Client: The target is ribosome-binding factor A: MVNNFDYKINSKSKNNSTKSQRQLRVGEELRHLISNALLRESFYDQIIENNTITVTEVNVSPDLKNAKVYIMPLGGENKLEVLDSLNKSNGRIKKLISSNINLRQIPKLQFKIDETFEYAKKIENILQKIKK

The starting binder is: DDEDEDEQIRRLTKRDKRRVYAELEEDLEGFSPFQQFLLGRLFDIMFQFNGRQLRRADRVFRRLLKKAKTRQRRRFLRMLLLIVRQMLRALRRQ

Backbone model:
Amino acid sequence: MVNNFDYKINSKSKNNSTKSQRQLRVGEELRHLISNALLRESFYDQIIENNTITVTEVNVSPDLKNAKVYIMPLGGENKLEVLDSLNKSNGRIKKLISSNINLRQIPKLQFKIDETFEYAKKIENILQKIKK
Amino acid sequence: DDEDEDEQIRRLTKRDKRRVYAELEEDLEGFSPFQQFLLGRLFDIMFQFNGRQLRRADRVFRRLLKKAKTRQRRRFLRMLLLIVRQMLRALRRQ
């Protein structure tokens, strides 16, 4: 039985915050479920179907009622179109994941572009030039 | 002059790497696993830097931070600055 919490914690004492652990656990569970839905289900939306979309992080509010879902289309193309299509498909995504999540109510999803990978790559290039 | 030349010669050791990571571990826990992976890659590159290169990285990150348009970018850059500054501190302690 392996979960995100055990994988992430290396041997240091962790913050003893049940709220923080619950937010992190719910966020990781949502990330997994949304990722699977985007990969395995039909959305009848050419933008979603024609793009490989990575869900990189799900930030859940403290009250568990809202979730920011960060996504990254493969190759960085069609970001705004993918974002728009995902937000329009919100209801279907919630339906697809609803049977697999142990919550009374699924948080309201808001999709956002995750810029971290592209930004990290830009910084890596700069660091390689400094390295020379 | 002499301090600047020393920073070109000195390198971080494996013990320095463990110390810097331990000092930053709590700060890193606030980032997603994906972000931690990316920060780790950049950490490994900068770990090979001498003091002059680390100071150059610090100046670049400060400049980028002034231009950063999103909270996500600013948070990422602030963590990079913390990493660089802990590495510089480790070099000076040698």

Consultant: Everything said here about structures and binding comes from computational predictions, not measurements.

Client: With the starting binder as the reference, what is predicted to happen to binding when it carries I45K/Q53D?

Consultant: Binding probably stays level. Lys45 trades isoleucine's contact with target Leu127 for a salt bridge to target Glu124. Asp53 still touches target Ile130 but loses glutamine's backbone hydrogen bonds. Gains and losses may cancel.

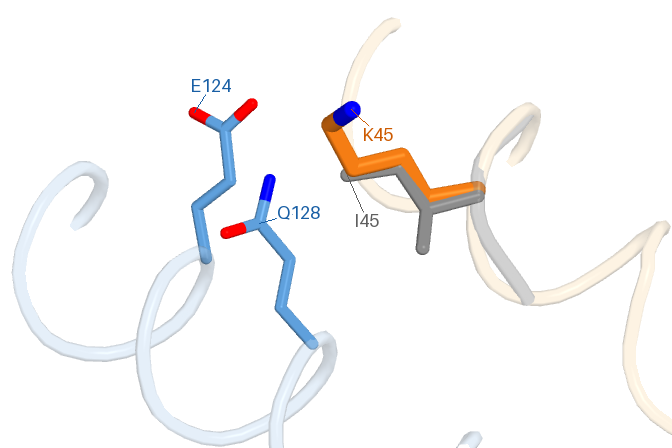
I45K near target Glu124 and Gln128, with the old side chain gray, the new one orange and target residues blue. These views use one predicted model apiece and draw its polar contacts as dashes; only those that persist from model to model count as bonds in the text.

Client: Would F34A/F49L be expected to make binding worse or better?

Consultant: Neither, by prediction. Ala34 keeps target Phe117 but no longer reaches Thr56 or Met72, while Leu49 keeps target Lys131 but leaves Leu127 and Ile130. Neither ring appears essential here.

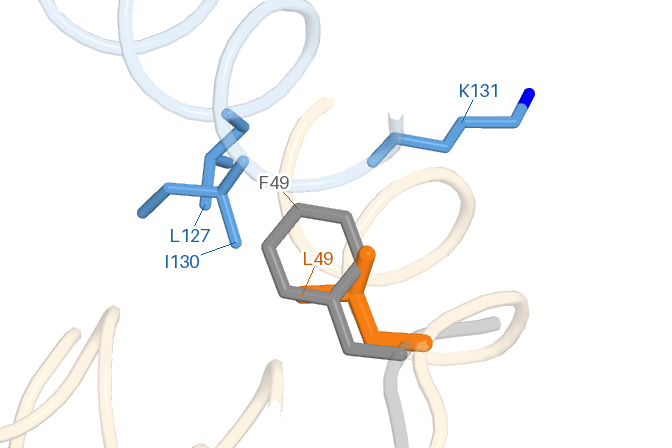
F49L near target Leu127, Ile130 and Lys131.

Client: Is the interaction likely to be reinforced by F34Y/Q53M?

Consultant: No, likely left as is. Tyr34 retains only target Phe117. Met53 lies against target Ile130 and Lys131, and this packing may offset the loss of glutamine's hydrogen bonds to their backbone.

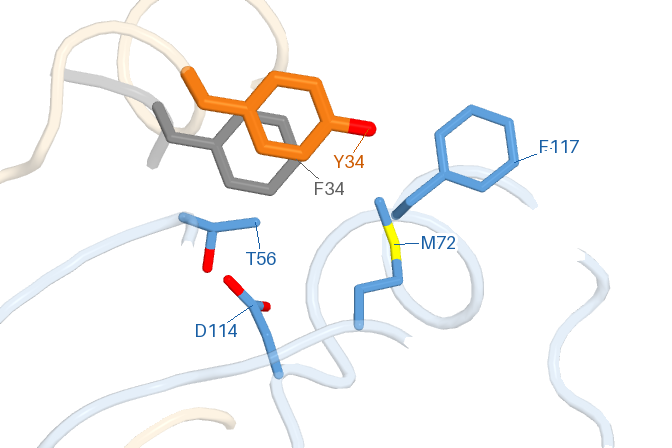
F34Y near target Thr56, Met72 and Phe117.

Client: What happens with E25Y/R73N?

Consultant: Binding is predicted to hold steady. Glu25 only grazes target Lys12, and tyrosine finds no lasting partner. Asn73 stays against target Tyr119 but lacks arginine's salt bridge to Glu115, suggesting that bridge is dispensable.

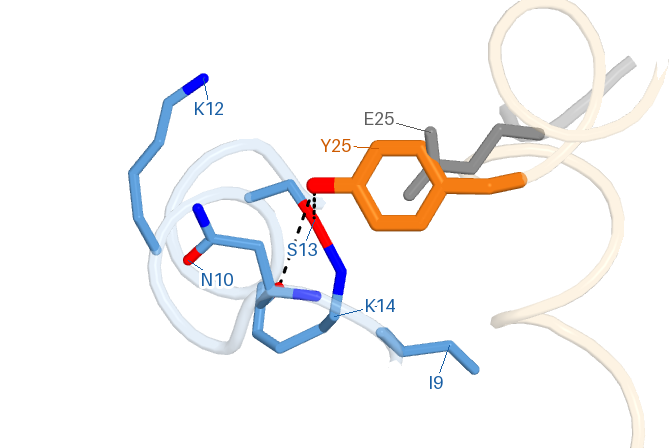
E25Y near target Lys12 and Ser13.

Client: Would V60I/Q72N help or hurt?

Consultant: Neither is expected. The shorter Asn72 loses glutamine's hydrogen bonds to target Asp114, Glu115 and Thr116, while the larger Ile60 settles against target Ile126 and Ile130. The binder also shifts, bringing its Tyr21 onto target Asn4 and Phe5, which may compensate.

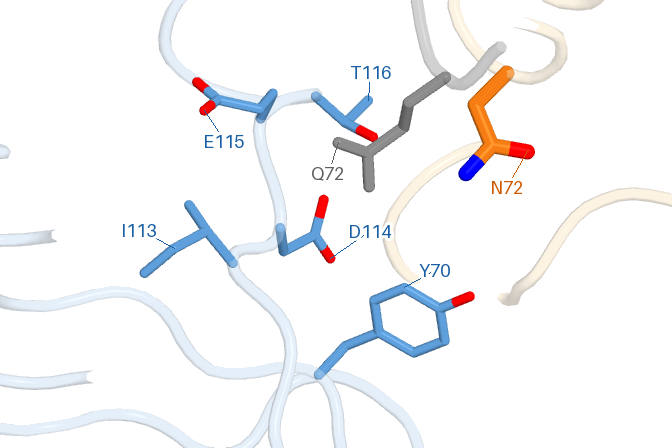
Q72N near target Tyr70, Asp114, Glu115 and Thr116.

Client: Is E26F/R73K likely to strengthen the interaction?

Consultant: No, it likely stays as is. Position 26 goes from no stable contact to merely brushing target Lys12. Lys73, positive like arginine, preserves the salt bridge to target Glu115 and the contact with Tyr119.

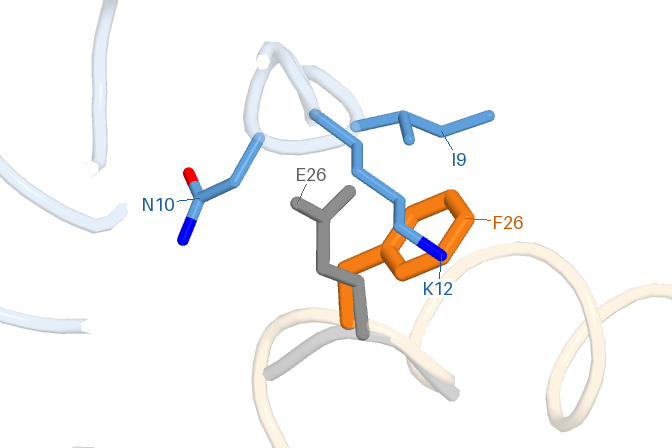
E26F near target Ile9, Asn10 and Lys12.

Client: How does predicted binding respond to F49M/R56E?

Consultant: It probably stays level. Methionine, also hydrophobic, covers target Leu127, Ile130 and Lys131 as phenylalanine does. Position 56 leans on target Ile130 with either charge.

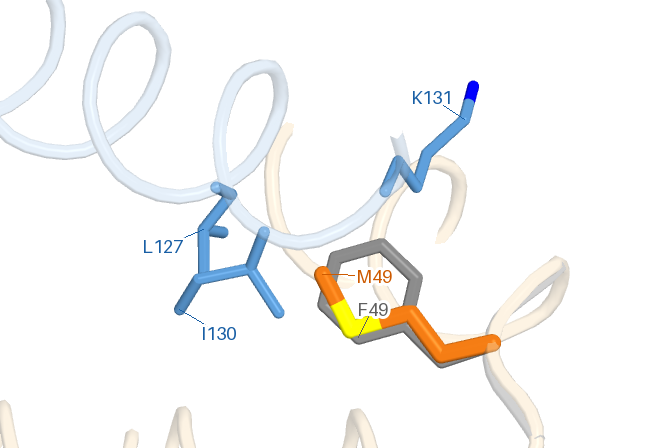
F49M near target Leu127, Ile130 and Lys131.

Client: Hypothetically, is I45E/T70N worse or better?

Consultant: Neither, as modelled. Glu45 leaves target Leu127 and puts a negative charge beside target Glu124, while Asn70 loses threonine's faint contact with target Glu115. Binder Gln53 and Gln72 lose hydrogen bonds too, so the contacts don't explain this tolerance.

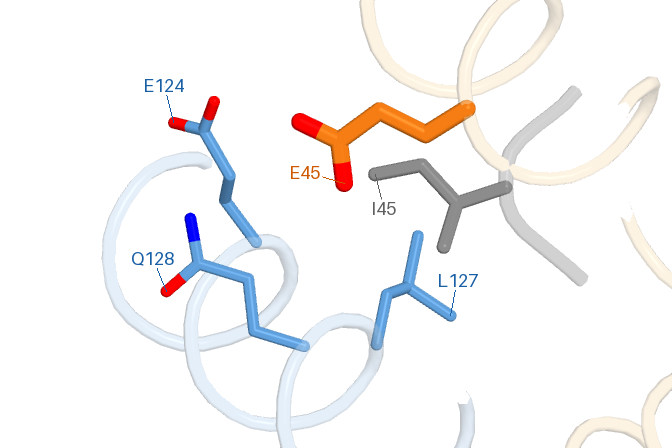
I45E near target Glu124, Leu127 and Gln128.

Client: Should L38D/I45T reinforce the interaction?

Consultant: No, it is likely unchanged. Asp38 keeps target Phe117 and Ala120 but loses Thr116; Thr45 keeps target Leu127 but loses Glu124. A new hydrogen bond from binder Thr70 to target Glu115 may balance the reduced packing.

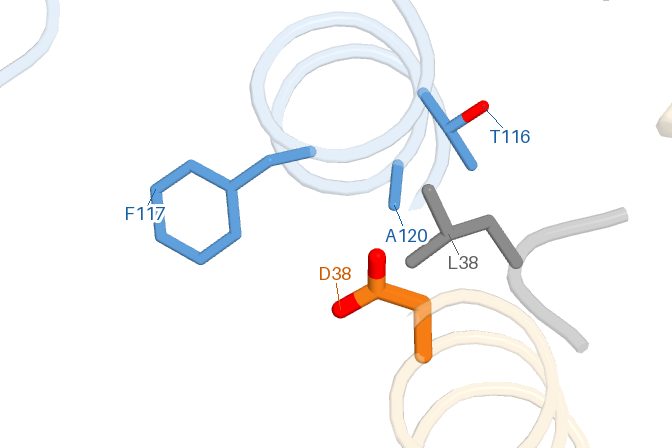
L38D near target Thr116, Phe117 and Ala120.

Client: What happens when the reference, still the starting binder, carries R56E/L77T?

Consultant: Binding is predicted to improve, and this variant becomes the reference. Leu77 rests against target Tyr119, whereas threonine, with its hydroxyl, hydrogen-bonds to it. Glu56 stays on target Ile130. Binder Leu64 also gains target Ile123, and binder Thr70 bonds to target Glu115. R56E appears earlier in a level variant, which points toward L77T, though neither edit is tested alone.

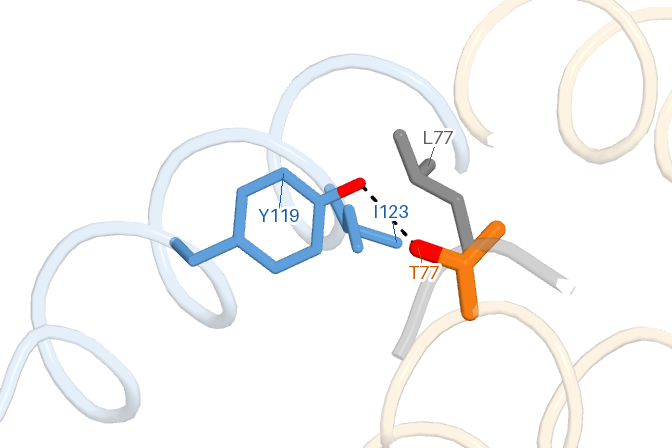
L77T near target Tyr119 and Ile123.

Client: Would E29R/S32E be expected to make binding worse or better?

Consultant: Worse, by prediction. Ser32 fits against target Glu57, but Glu32 only skims Thr56, and binder Gln35 loses its hydrogen bond to target Glu57. Arg29 gains just a glancing contact with target Ser13. Repulsion between the glutamates is plausible, but the edits' effects can't be separated.

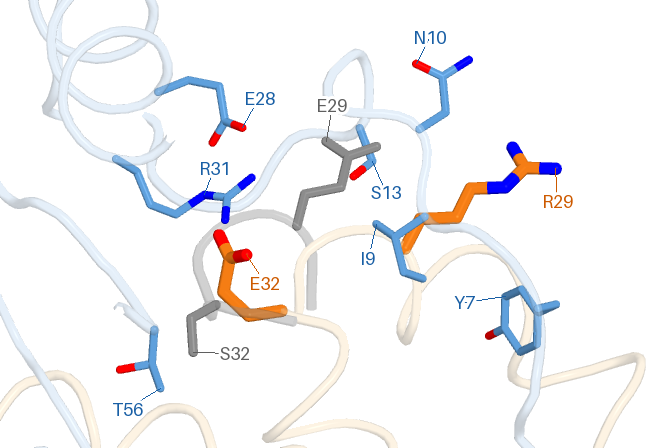
E29R/S32E near target Ser13, Glu28, Arg31 and Thr56.

Client: Is the interaction likely to be reinforced by E56Q/Q72V?

Consultant: No, likely undermined. Gln56 keeps target Ile130, but nonpolar Val72 loses glutamine's hydrogen bonds to target Glu57 and Glu115 and its contact with Tyr70. The binder shifts, and its Phe34 leaves target Met72. The level Asn72 variant also loses bonds, so its polarity or compensating contacts may make the difference.

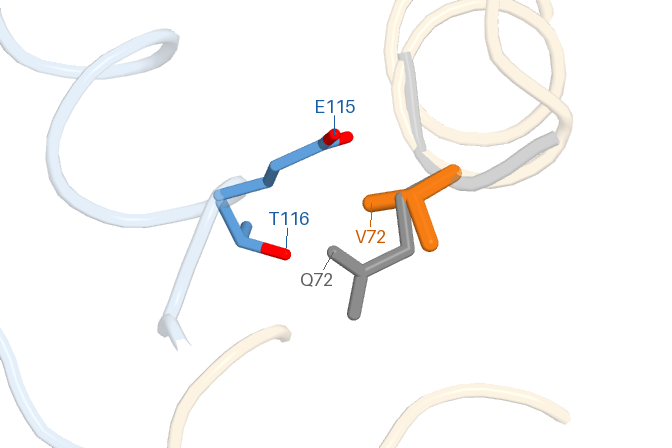
Q72V near target Glu115 and Thr116.

Client: What does G30Q/R55A do to predicted binding?

Consultant: It probably improves, making this the reference. Gly30 has no side chain to offer, while glutamine reaches target Thr18 and hydrogen-bonds to the backbone of Lys19. Nearby, binder Ser32, Pro33 and Gln35 gain contacts with target Thr56, Glu28 and Glu57, respectively. Position 55 has no stable partner either way, so Gln30 seems the likelier contributor, though it isn't isolated.

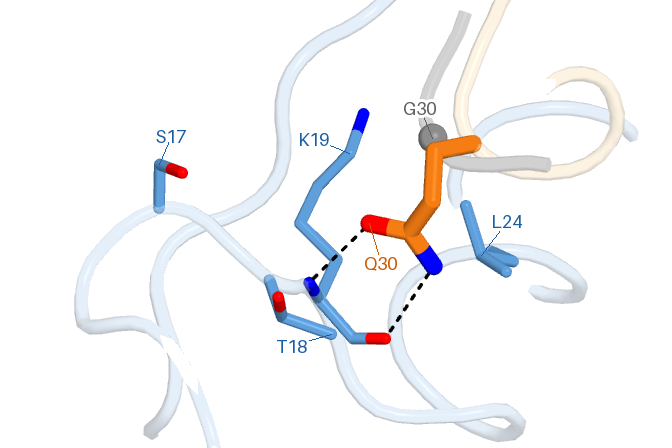
G30Q near target Thr18 and Lys19.

Client: Would F34W/F76M make predicted binding worse or better?

Consultant: Neither is expected. Trp34 keeps phenylalanine's partners and adds a hydrogen bond to target Thr116. Met76 stays on target Tyr119 and Ala120 but swaps Ile123 for Thr116, and binder Leu64 also loses target Ile123. These changes may cancel.

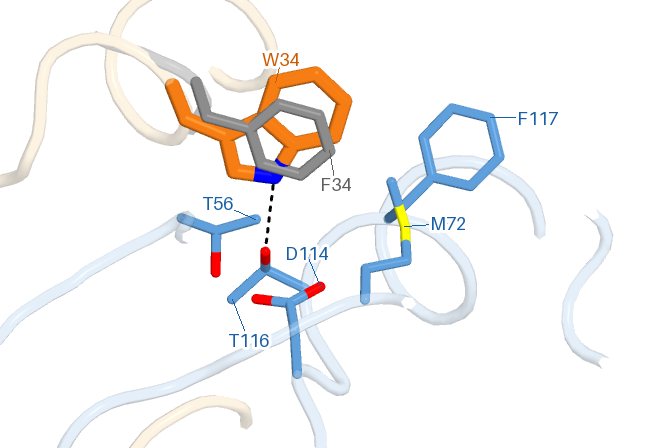
F34W near target Thr56, Met72, Thr116 and Phe117.

Client: Is R71E/R85K likely to reinforce the interaction?

Consultant: Yes, likely reinforced, and this becomes the reference. Arg71 forms a salt bridge with target Glu57 but sits near the positive Lys19. Glu71 instead pairs with target Lys68 and hydrogen-bonds to Asn59. Position 85 stays off the interface, so better charge matching at 71 is the plausible reason.

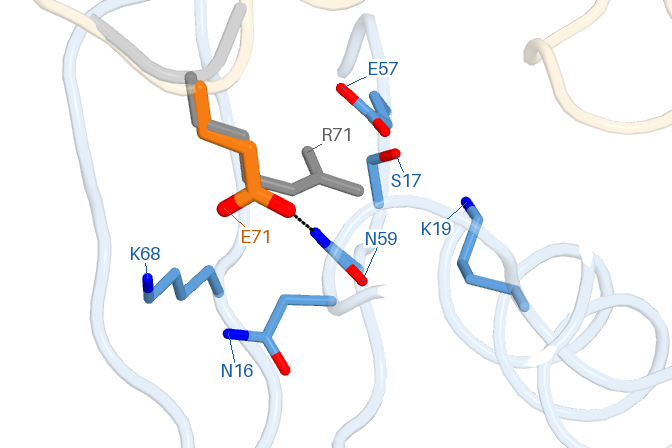
R71E near target Lys19, Glu57, Asn59 and Lys68.

Client: What happens with M46L/Q48E?

Consultant: Binding is expected to stay level. Leucine replaces methionine as a hydrophobic partner for target Leu127. Glu48 loses glutamine's hydrogen bond to target Lys131 and, despite the opposite charge, forms no salt bridge.

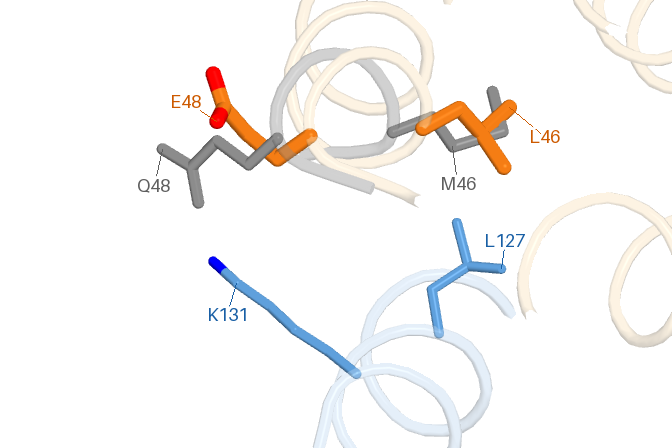
M46L/Q48E near target Leu127 and Lys131.

Client: Would I45L/E71D be expected to weaken or strengthen binding?

Consultant: Neither is predicted. Leu45 keeps target Leu127 and exchanges Glu124 for Gln128. The shorter Asp71 loses target Asn59 and scarcely reaches Lys68. Removing arginine at 71 may therefore matter more than glutamate's particular bonds.

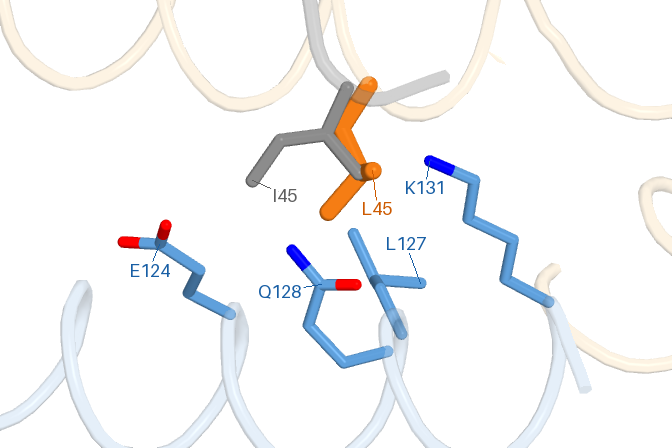
I45L near target Glu124, Leu127 and Gln128.

Client: Is F34V/R78A predicted to reinforce binding?

Consultant: No, likely to undermine it. Val34 loses target Met72 and Phe117 and hardly meets Thr56, while binder Ser32, Gln35 and Leu42 also shed contacts. Ala78 loses only a marginal contact with target Ser17. Alanine is tolerated at 34, so size alone can't explain this. Losing target Phe117, which alanine, tyrosine and tryptophan all retain, might, though R78A could contribute.

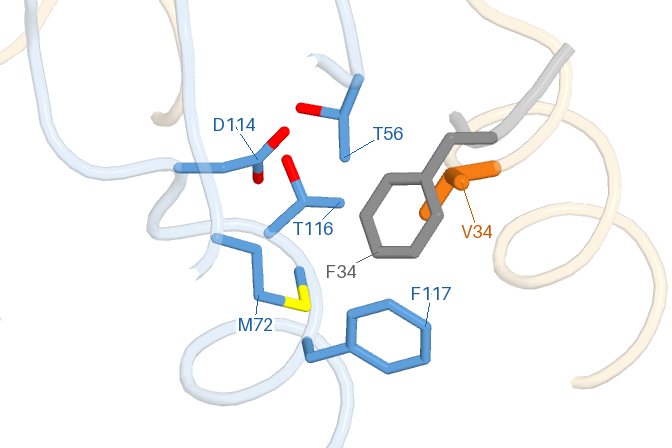
F34V near target Thr56, Met72 and Phe117.

Client: Which design comes out best?

Consultant: The one carrying G30Q/R55A/R56E/R71E/L77T/R85K, predicted to be far better than the start, with a confidently modelled interface: DDEDEDEQIRRLTKRDKRRVYAELEEDLEQFSPFQQFLLGRLFDIMFQFNGRQLAEADRVFRRLLKKAKTEQRRRFTRMLLLIVKQMLRALRRQ

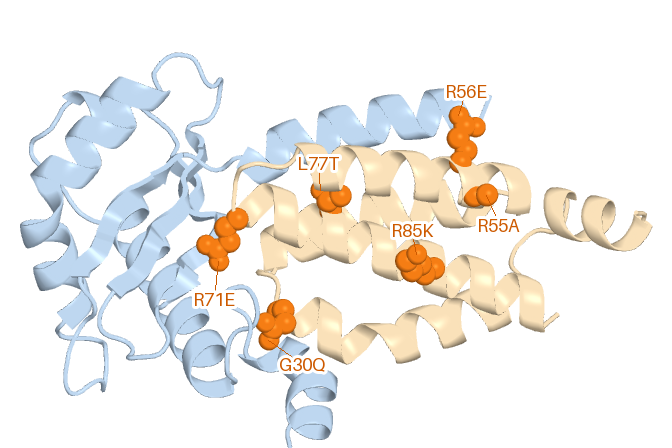
The final complex, with the target pale blue, the binder pale orange and the changed side chains as orange spheres.

Client: What does this target want from a binder?

Consultant: The predictions favor a largely hydrophobic face, from binder positions 34, 38, 42, 46, 49, 61, 76 and 80, along the target helix bearing Phe117, Ala120, Ile123, Leu127 and Ile130. Several of these tolerate substitution, and nearby 45 accepts even charged side chains.

Around that face, they favor polar partners: glutamine at 30 for the target's Lys19 backbone, serine at 32 beside target Thr56 and Glu57, an acidic residue at 71 near target Lys68, glutamine at 72 near target Asp114 and Glu115, and threonine at 77 for target Tyr119.

They argue against glutamate at 32, arginine at 71, and valine at 34 or 72. Because the edits come in pairs, each single-position preference remains an inference.